Designing a minibinder against an SprT-like domain-containing protein

The target was an SprT-like domain-containing protein from Planctomycetota, possibly a single domain of it.

Target sequence: MTWQQSKNKAVYKKSNSIKDTLFKPNKTTMMYAKRLLISADAAERQVLGQKLLNEISQSLSIPPPQLNVYDKRQNHSLKDGKLMKKTYGTYKAGNITINNKTAIRQTVVAPKTFLDTLIHEFMHHYDYEVLKLPSSLHTAGFYYRLGDIMKKLIR

Starting binder sequence: MTFEDKFIEAYDPNSHSSAQDRKMARIAKKAAKEGDEDAKENLKAIRKYIRIKRENGEGDEDDDDVD

Every structure and binding outcome here was computed, and none was measured.

The first design changed D to S at position 62 of the binder and, compared with the starting sequence, produced equivalent predicted binding. This loop aspartate had only brushed the target's L83, K86 and Y88, and serine brushed just L83. With so little contact, the charge apparently mattered little. The starting design remained the incumbent.

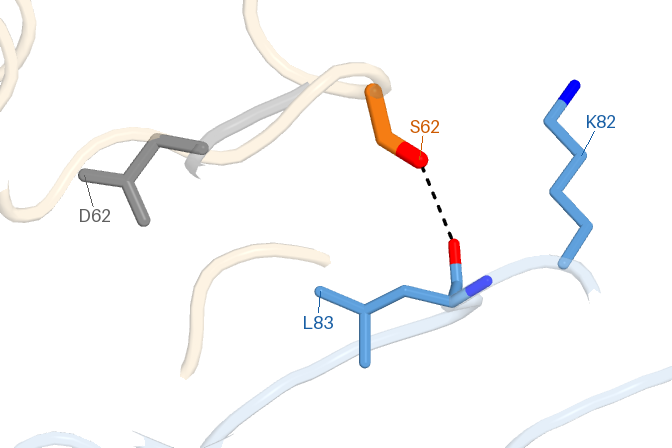
D to S at position 62 near target K82 and L83, with the old binder overlaid on the new pose, the old side chain gray, the new one orange and target residues blue. Here and below, any dashes link polar atoms that lie close in one sampled model; the discussion ignores those that don't recur across predictions.

With D to N at position 63 installed, the binder was again predicted to be an equivalent one. The aspartate had grazed target L83, while the neutral asparagine made no lasting contact. Binder E58 came to rest against target Y88 without evident benefit, and the mutation was not kept.

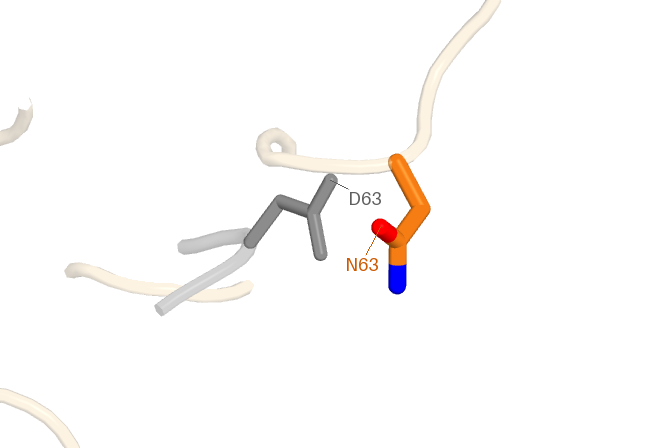
D to N at position 63, with the old binder overlaid on the new pose and no target residue near enough to show.

With K to E at position 53 in place, modelled binding was about the same as for the incumbent. Both side chains lay against target Y88 from the binder's third helix, which suggests that the contact used their shared carbon stem rather than their opposite charges. Binder S18 lost touch with Y88, and binder Y49 lost its hydrogen bond to target D116, at no clear cost. Lysine stayed.

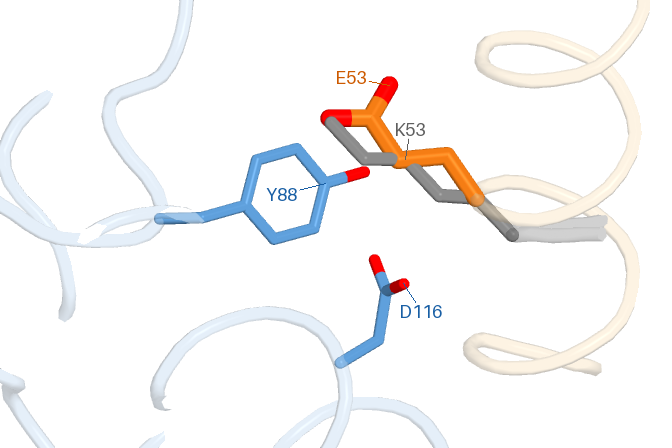
K to E at position 53, with target Y88 and D116.

E to R at position 41, also in the third helix, was a probable wash in the predictions. Glutamate had formed a salt bridge with target K19, hydrogen-bonded to Y144 and lain against A140 and Y144. Arginine only skimmed A140. Binder F7 gained contact with target T139, but the contacts do not explain why so much could be lost so cheaply. The incumbent stood.

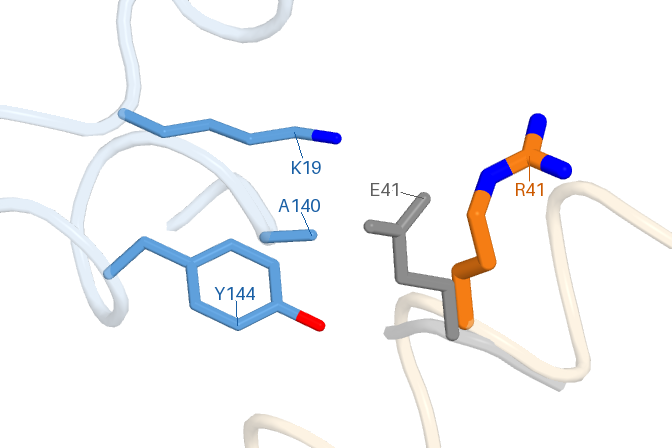
E to R at position 41, with target K19, A140 and Y144.

E to A at position 4 produced tighter predicted binding than the incumbent. In the first helix, glutamate had rested against target K9, Y12 and K13, whereas alanine touched only Y12. Binder F3 and N42 now also reached Y12, and binder I8 met target L137, although several contacts disappeared, including the salt bridge from binder D5 to target K9. A small, helix-favoring residue may have let the helix settle better against Y12. This design became the incumbent.

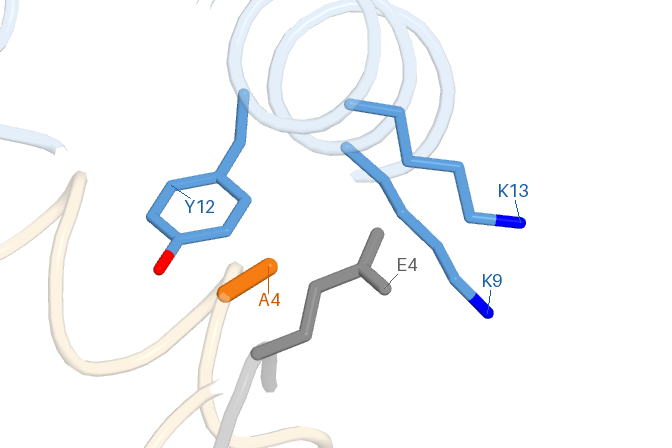
E to A at position 4, with target K9, Y12 and K13.

With S to T at position 17 installed, the binder was predicted to be inferior. The loop serine had touched target K85, and threonine touched K86 and T87 as well, while binder I8 lost target L137. More contact was therefore no guarantee of a better design. The branched side chain may have strained the loop, and it was dropped.

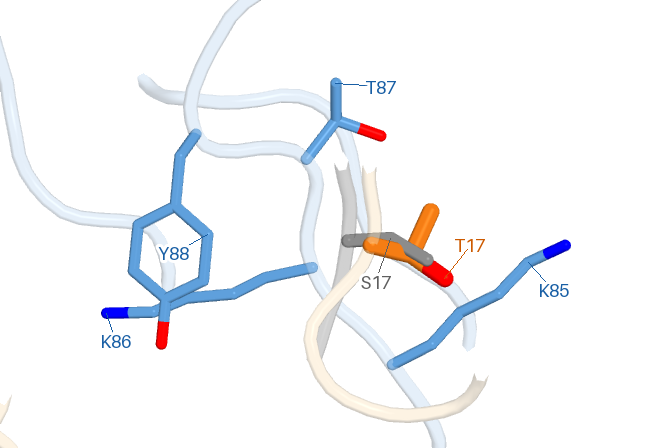
S to T at position 17, with target K85, K86, T87 and Y88.

With Y to L at position 11 in place, computed binding was about the same as for the incumbent. This loop tyrosine had lain along target S136, L137 and H138, hydrogen-bonding to the S136 backbone and to H138. Leucine kept the contact with L137 and H138 without those bonds, while the binder's acidic tail traded some contacts for others. The aromatic ring seemed dispensable, but with no gain, tyrosine stayed.

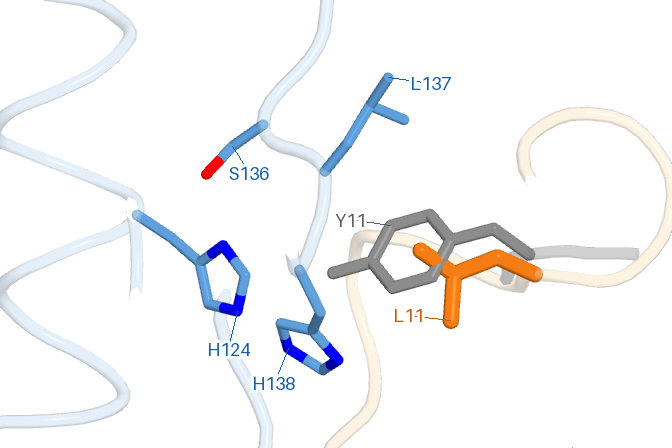
Y to L at position 11, with target H124, S136, L137 and H138.

S to M at position 18 was, by prediction, a large impairment. At the start of the second helix, serine had paired backbone to backbone with target K86, made a further hydrogen bond to that backbone and touched Y88. Methionine held no persistent contact, the pose shifted, and binder F3 and F7 left target Y12. A long side chain without a hydroxyl probably could not sit so close to the target's strand. It was discarded.

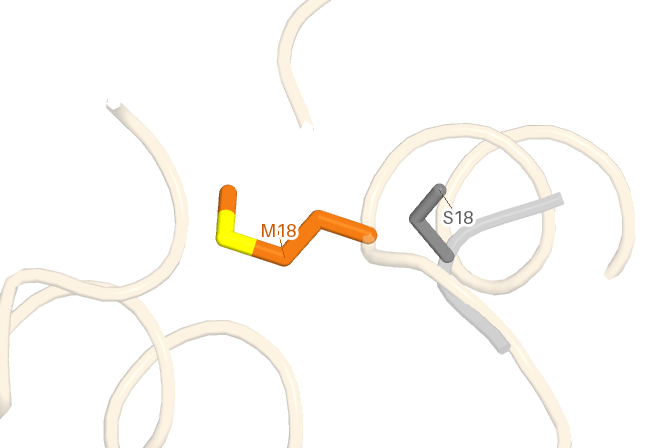
S to M at position 18, with the old binder overlaid on the new pose and no target residue within drawing range.

Y to R at position 49 produced far tighter predicted binding than the incumbent. From the third helix, tyrosine had hydrogen-bonded to target D116 and H120 and lain against them, Y143 and L146. Arginine gave up H120 but formed a salt bridge with D116 while still resting on Y143 and L146. It plausibly suited this site because its carbon stem could cover the hydrophobic residues while its charged tip met the acid. This became the incumbent, carrying A4 and R49.

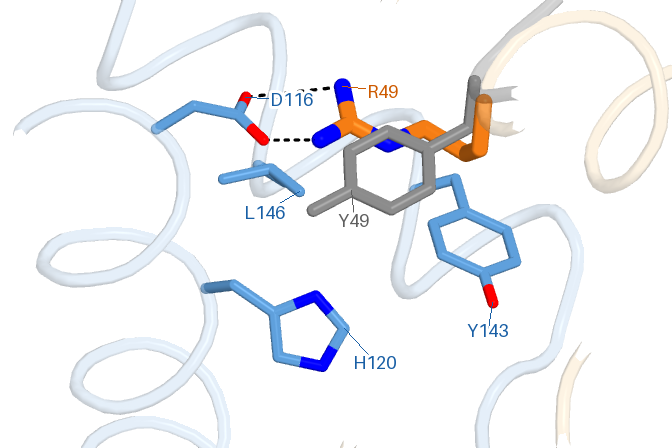
Y to R at position 49, with target D116, H120, Y143 and L146.

With H to F at position 16 installed, the binder was predicted to be markedly inferior. The loop histidine had made backbone hydrogen bonds with target Y88 and G89, touched Y88 and H120, and hydrogen-bonded to E121. The phenylalanine design adopted a different pose, with the new residue beside L83 and K86. Phenylalanine has no ring nitrogen to offer E121, so a polar anchor was probably lost. Histidine was retained.

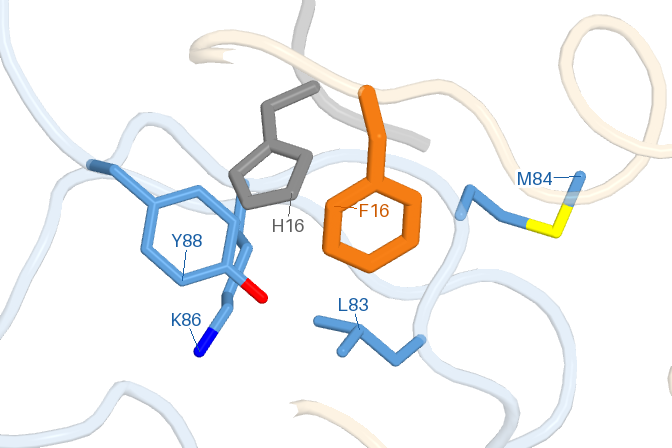
H to F at position 16, with the old binder overlaid on the new pose and target L83, M84, K86 and Y88.

With D to R at position 62 in place, modelled binding was weaker than for the incumbent. By now the aspartate formed a salt bridge with target K86, whereas arginine merely grazed L83. Serine had been tolerated here, but in a design without that bridge. Arginine both removed the bridge and brought positive charge near a lysine, either of which could have hurt. It was not kept.

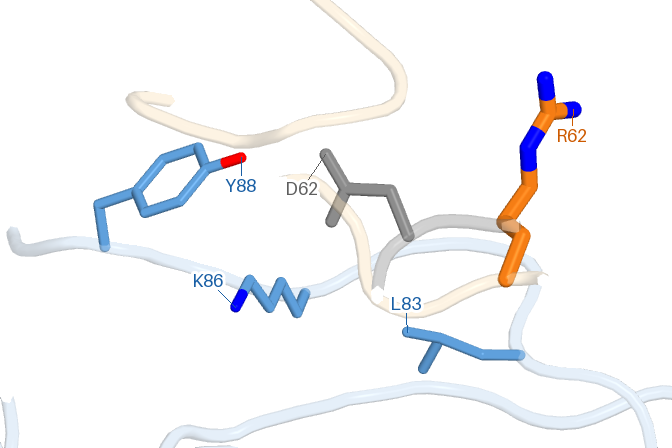
D to R at position 62, with target L83, K86 and Y88.

V to H at position 66 was computed to be a probable wash. Neither residue, near the end of the binder's tail, stayed in contact with the target, so the change in chemistry presumably had little to act on. Binder E61 picked up target T102, and the incumbent stood.

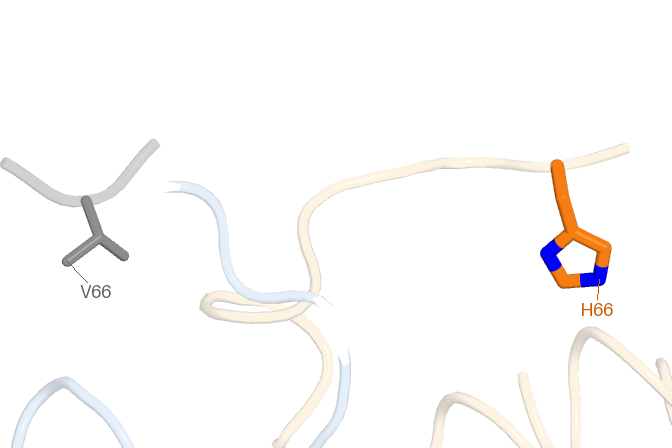
V to H at position 66, with the old binder overlaid on the new pose and no target residue close enough to appear.

F to E at position 7 produced much looser predicted binding than the incumbent. From the first helix, phenylalanine had nestled against target Y12, L137 and H138. Glutamate made only a hydrogen bond to the H138 backbone, and the salt bridge from binder D38 to target K13 also went. A charged group was probably a poor substitute for a ring on this largely hydrophobic patch. Phenylalanine stayed.

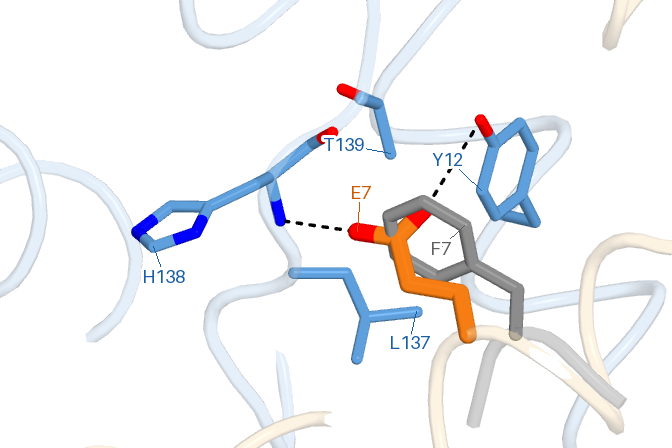
F to E at position 7, with target Y12, L137, H138 and T139.

With Q to R at position 20 installed, the binder was predicted to be far inferior. This second-helix glutamine had only brushed target H138, and arginine found no regular partner. Binder F7 lost target L137, and binder S18 lost target Y88. These modest changes do not explain so large a setback, and the mutation was dropped.

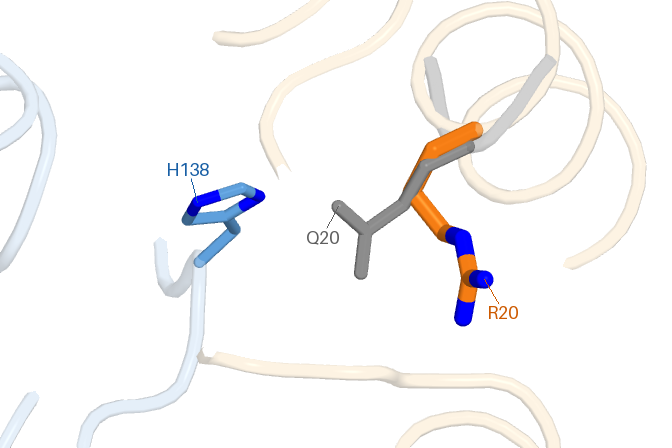
Q to R at position 20, with target H138.

With N to Q at position 42 in place, computed binding was weaker than for the incumbent. This third-helix asparagine had hydrogen-bonded to target Y12 and the H138 backbone and touched T139. Glutamine kept the H138 and T139 contacts but exchanged Y12 for the A140 backbone, and the first helix's contacts rearranged. The same amide on a longer stem may have fitted less well. Asparagine was retained.

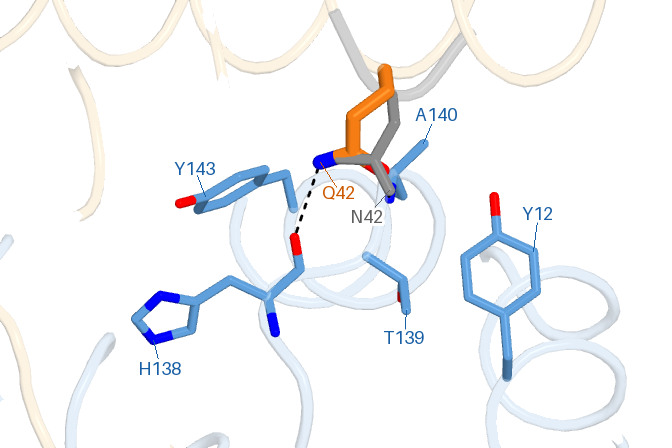
N to Q at position 42, with target Y12, H138, T139, A140 and Y143.

Y to D at position 11 was a probable improvement in the predictions. Aspartate gave up tyrosine's contacts with target S136, kept those with L137 and H138, and hydrogen-bonded to both the side chain and the backbone of H138. Binder F7, P13 and H16 gained contact with target T139, S136 and T117, respectively. Since leucine had only matched tyrosine in an earlier incumbent, the advantage may have come from a short side chain that could also accept hydrogen bonds. This design became the incumbent.

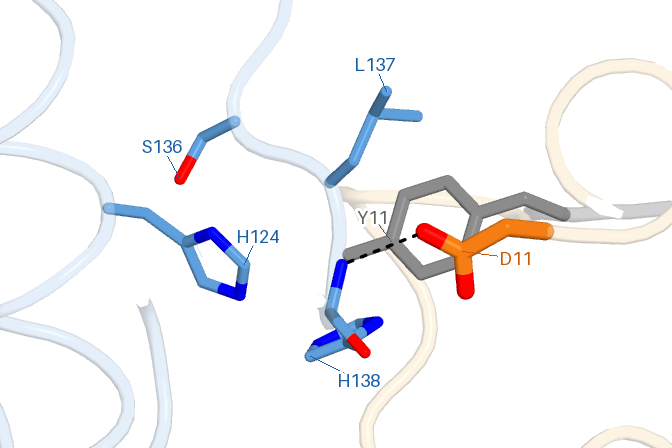
Y to D at position 11, with target H124, S136, L137 and H138.

F to I at position 3 produced looser predicted binding than the incumbent. Phenylalanine had only skimmed target Y12, and isoleucine made no sustained contact. Binder F7, one helical turn away, lost L137, H138 and T139 on the target, which suggests that F3 helped to position it. The mutation was not kept.

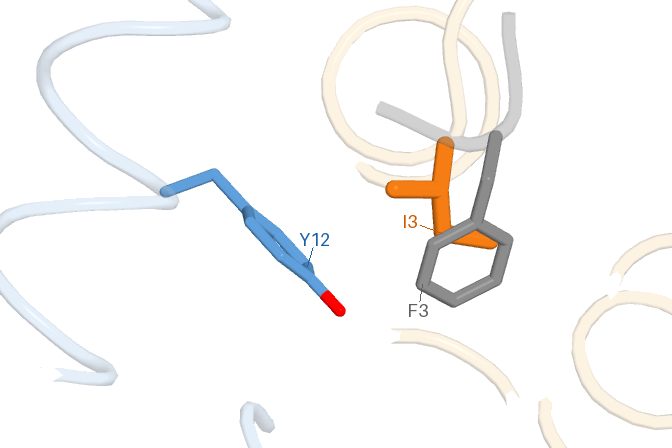
F to I at position 3, with target Y12.

The best design overall thus carried E to A at position 4, Y to D at position 11 and Y to R at position 49. It was predicted to bind far better than the start, with a confidently modelled interface.

Final binder sequence: MTFADKFIEADDPNSHSSAQDRKMARIAKKAAKEGDEDAKENLKAIRKRIRIKRENGEGDEDDDDVD

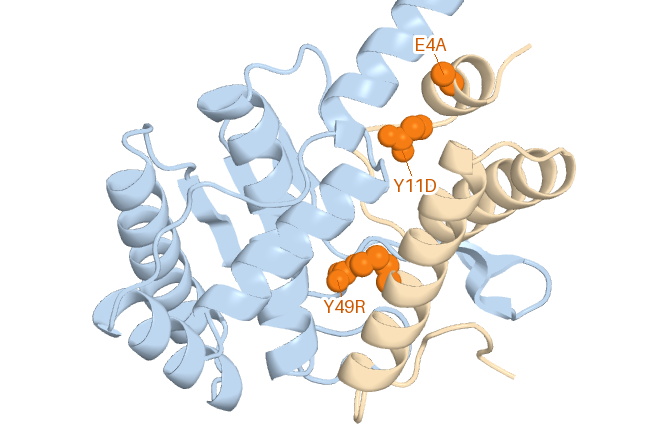
The whole final complex, with the target pale blue, the binder pale orange and the side chains that differ from the start as orange spheres.

For this target, the predictions favored arginine at binder position 49, pairing with target D116 and lying across Y143 and L146. They favored phenylalanine at 7 against the target's Y12, L137 and H138, with phenylalanine at 3 and a small residue at 4 nearby, and aspartate at 11 to hydrogen-bond with H138. Histidine at 16 suited target E121, and small serines at 17 and 18 suited the target's strand around K85 and K86. Glutamine at 20, asparagine at 42 and aspartate at 62 were worth keeping, while positions 41, 53, 63 and 66 tolerated the mutations tried. The predictions argued against an acid at 7, isoleucine at 3, a nonpolar ring at 16, larger side chains at 17, 18 or 42, and arginine at 20 or 62.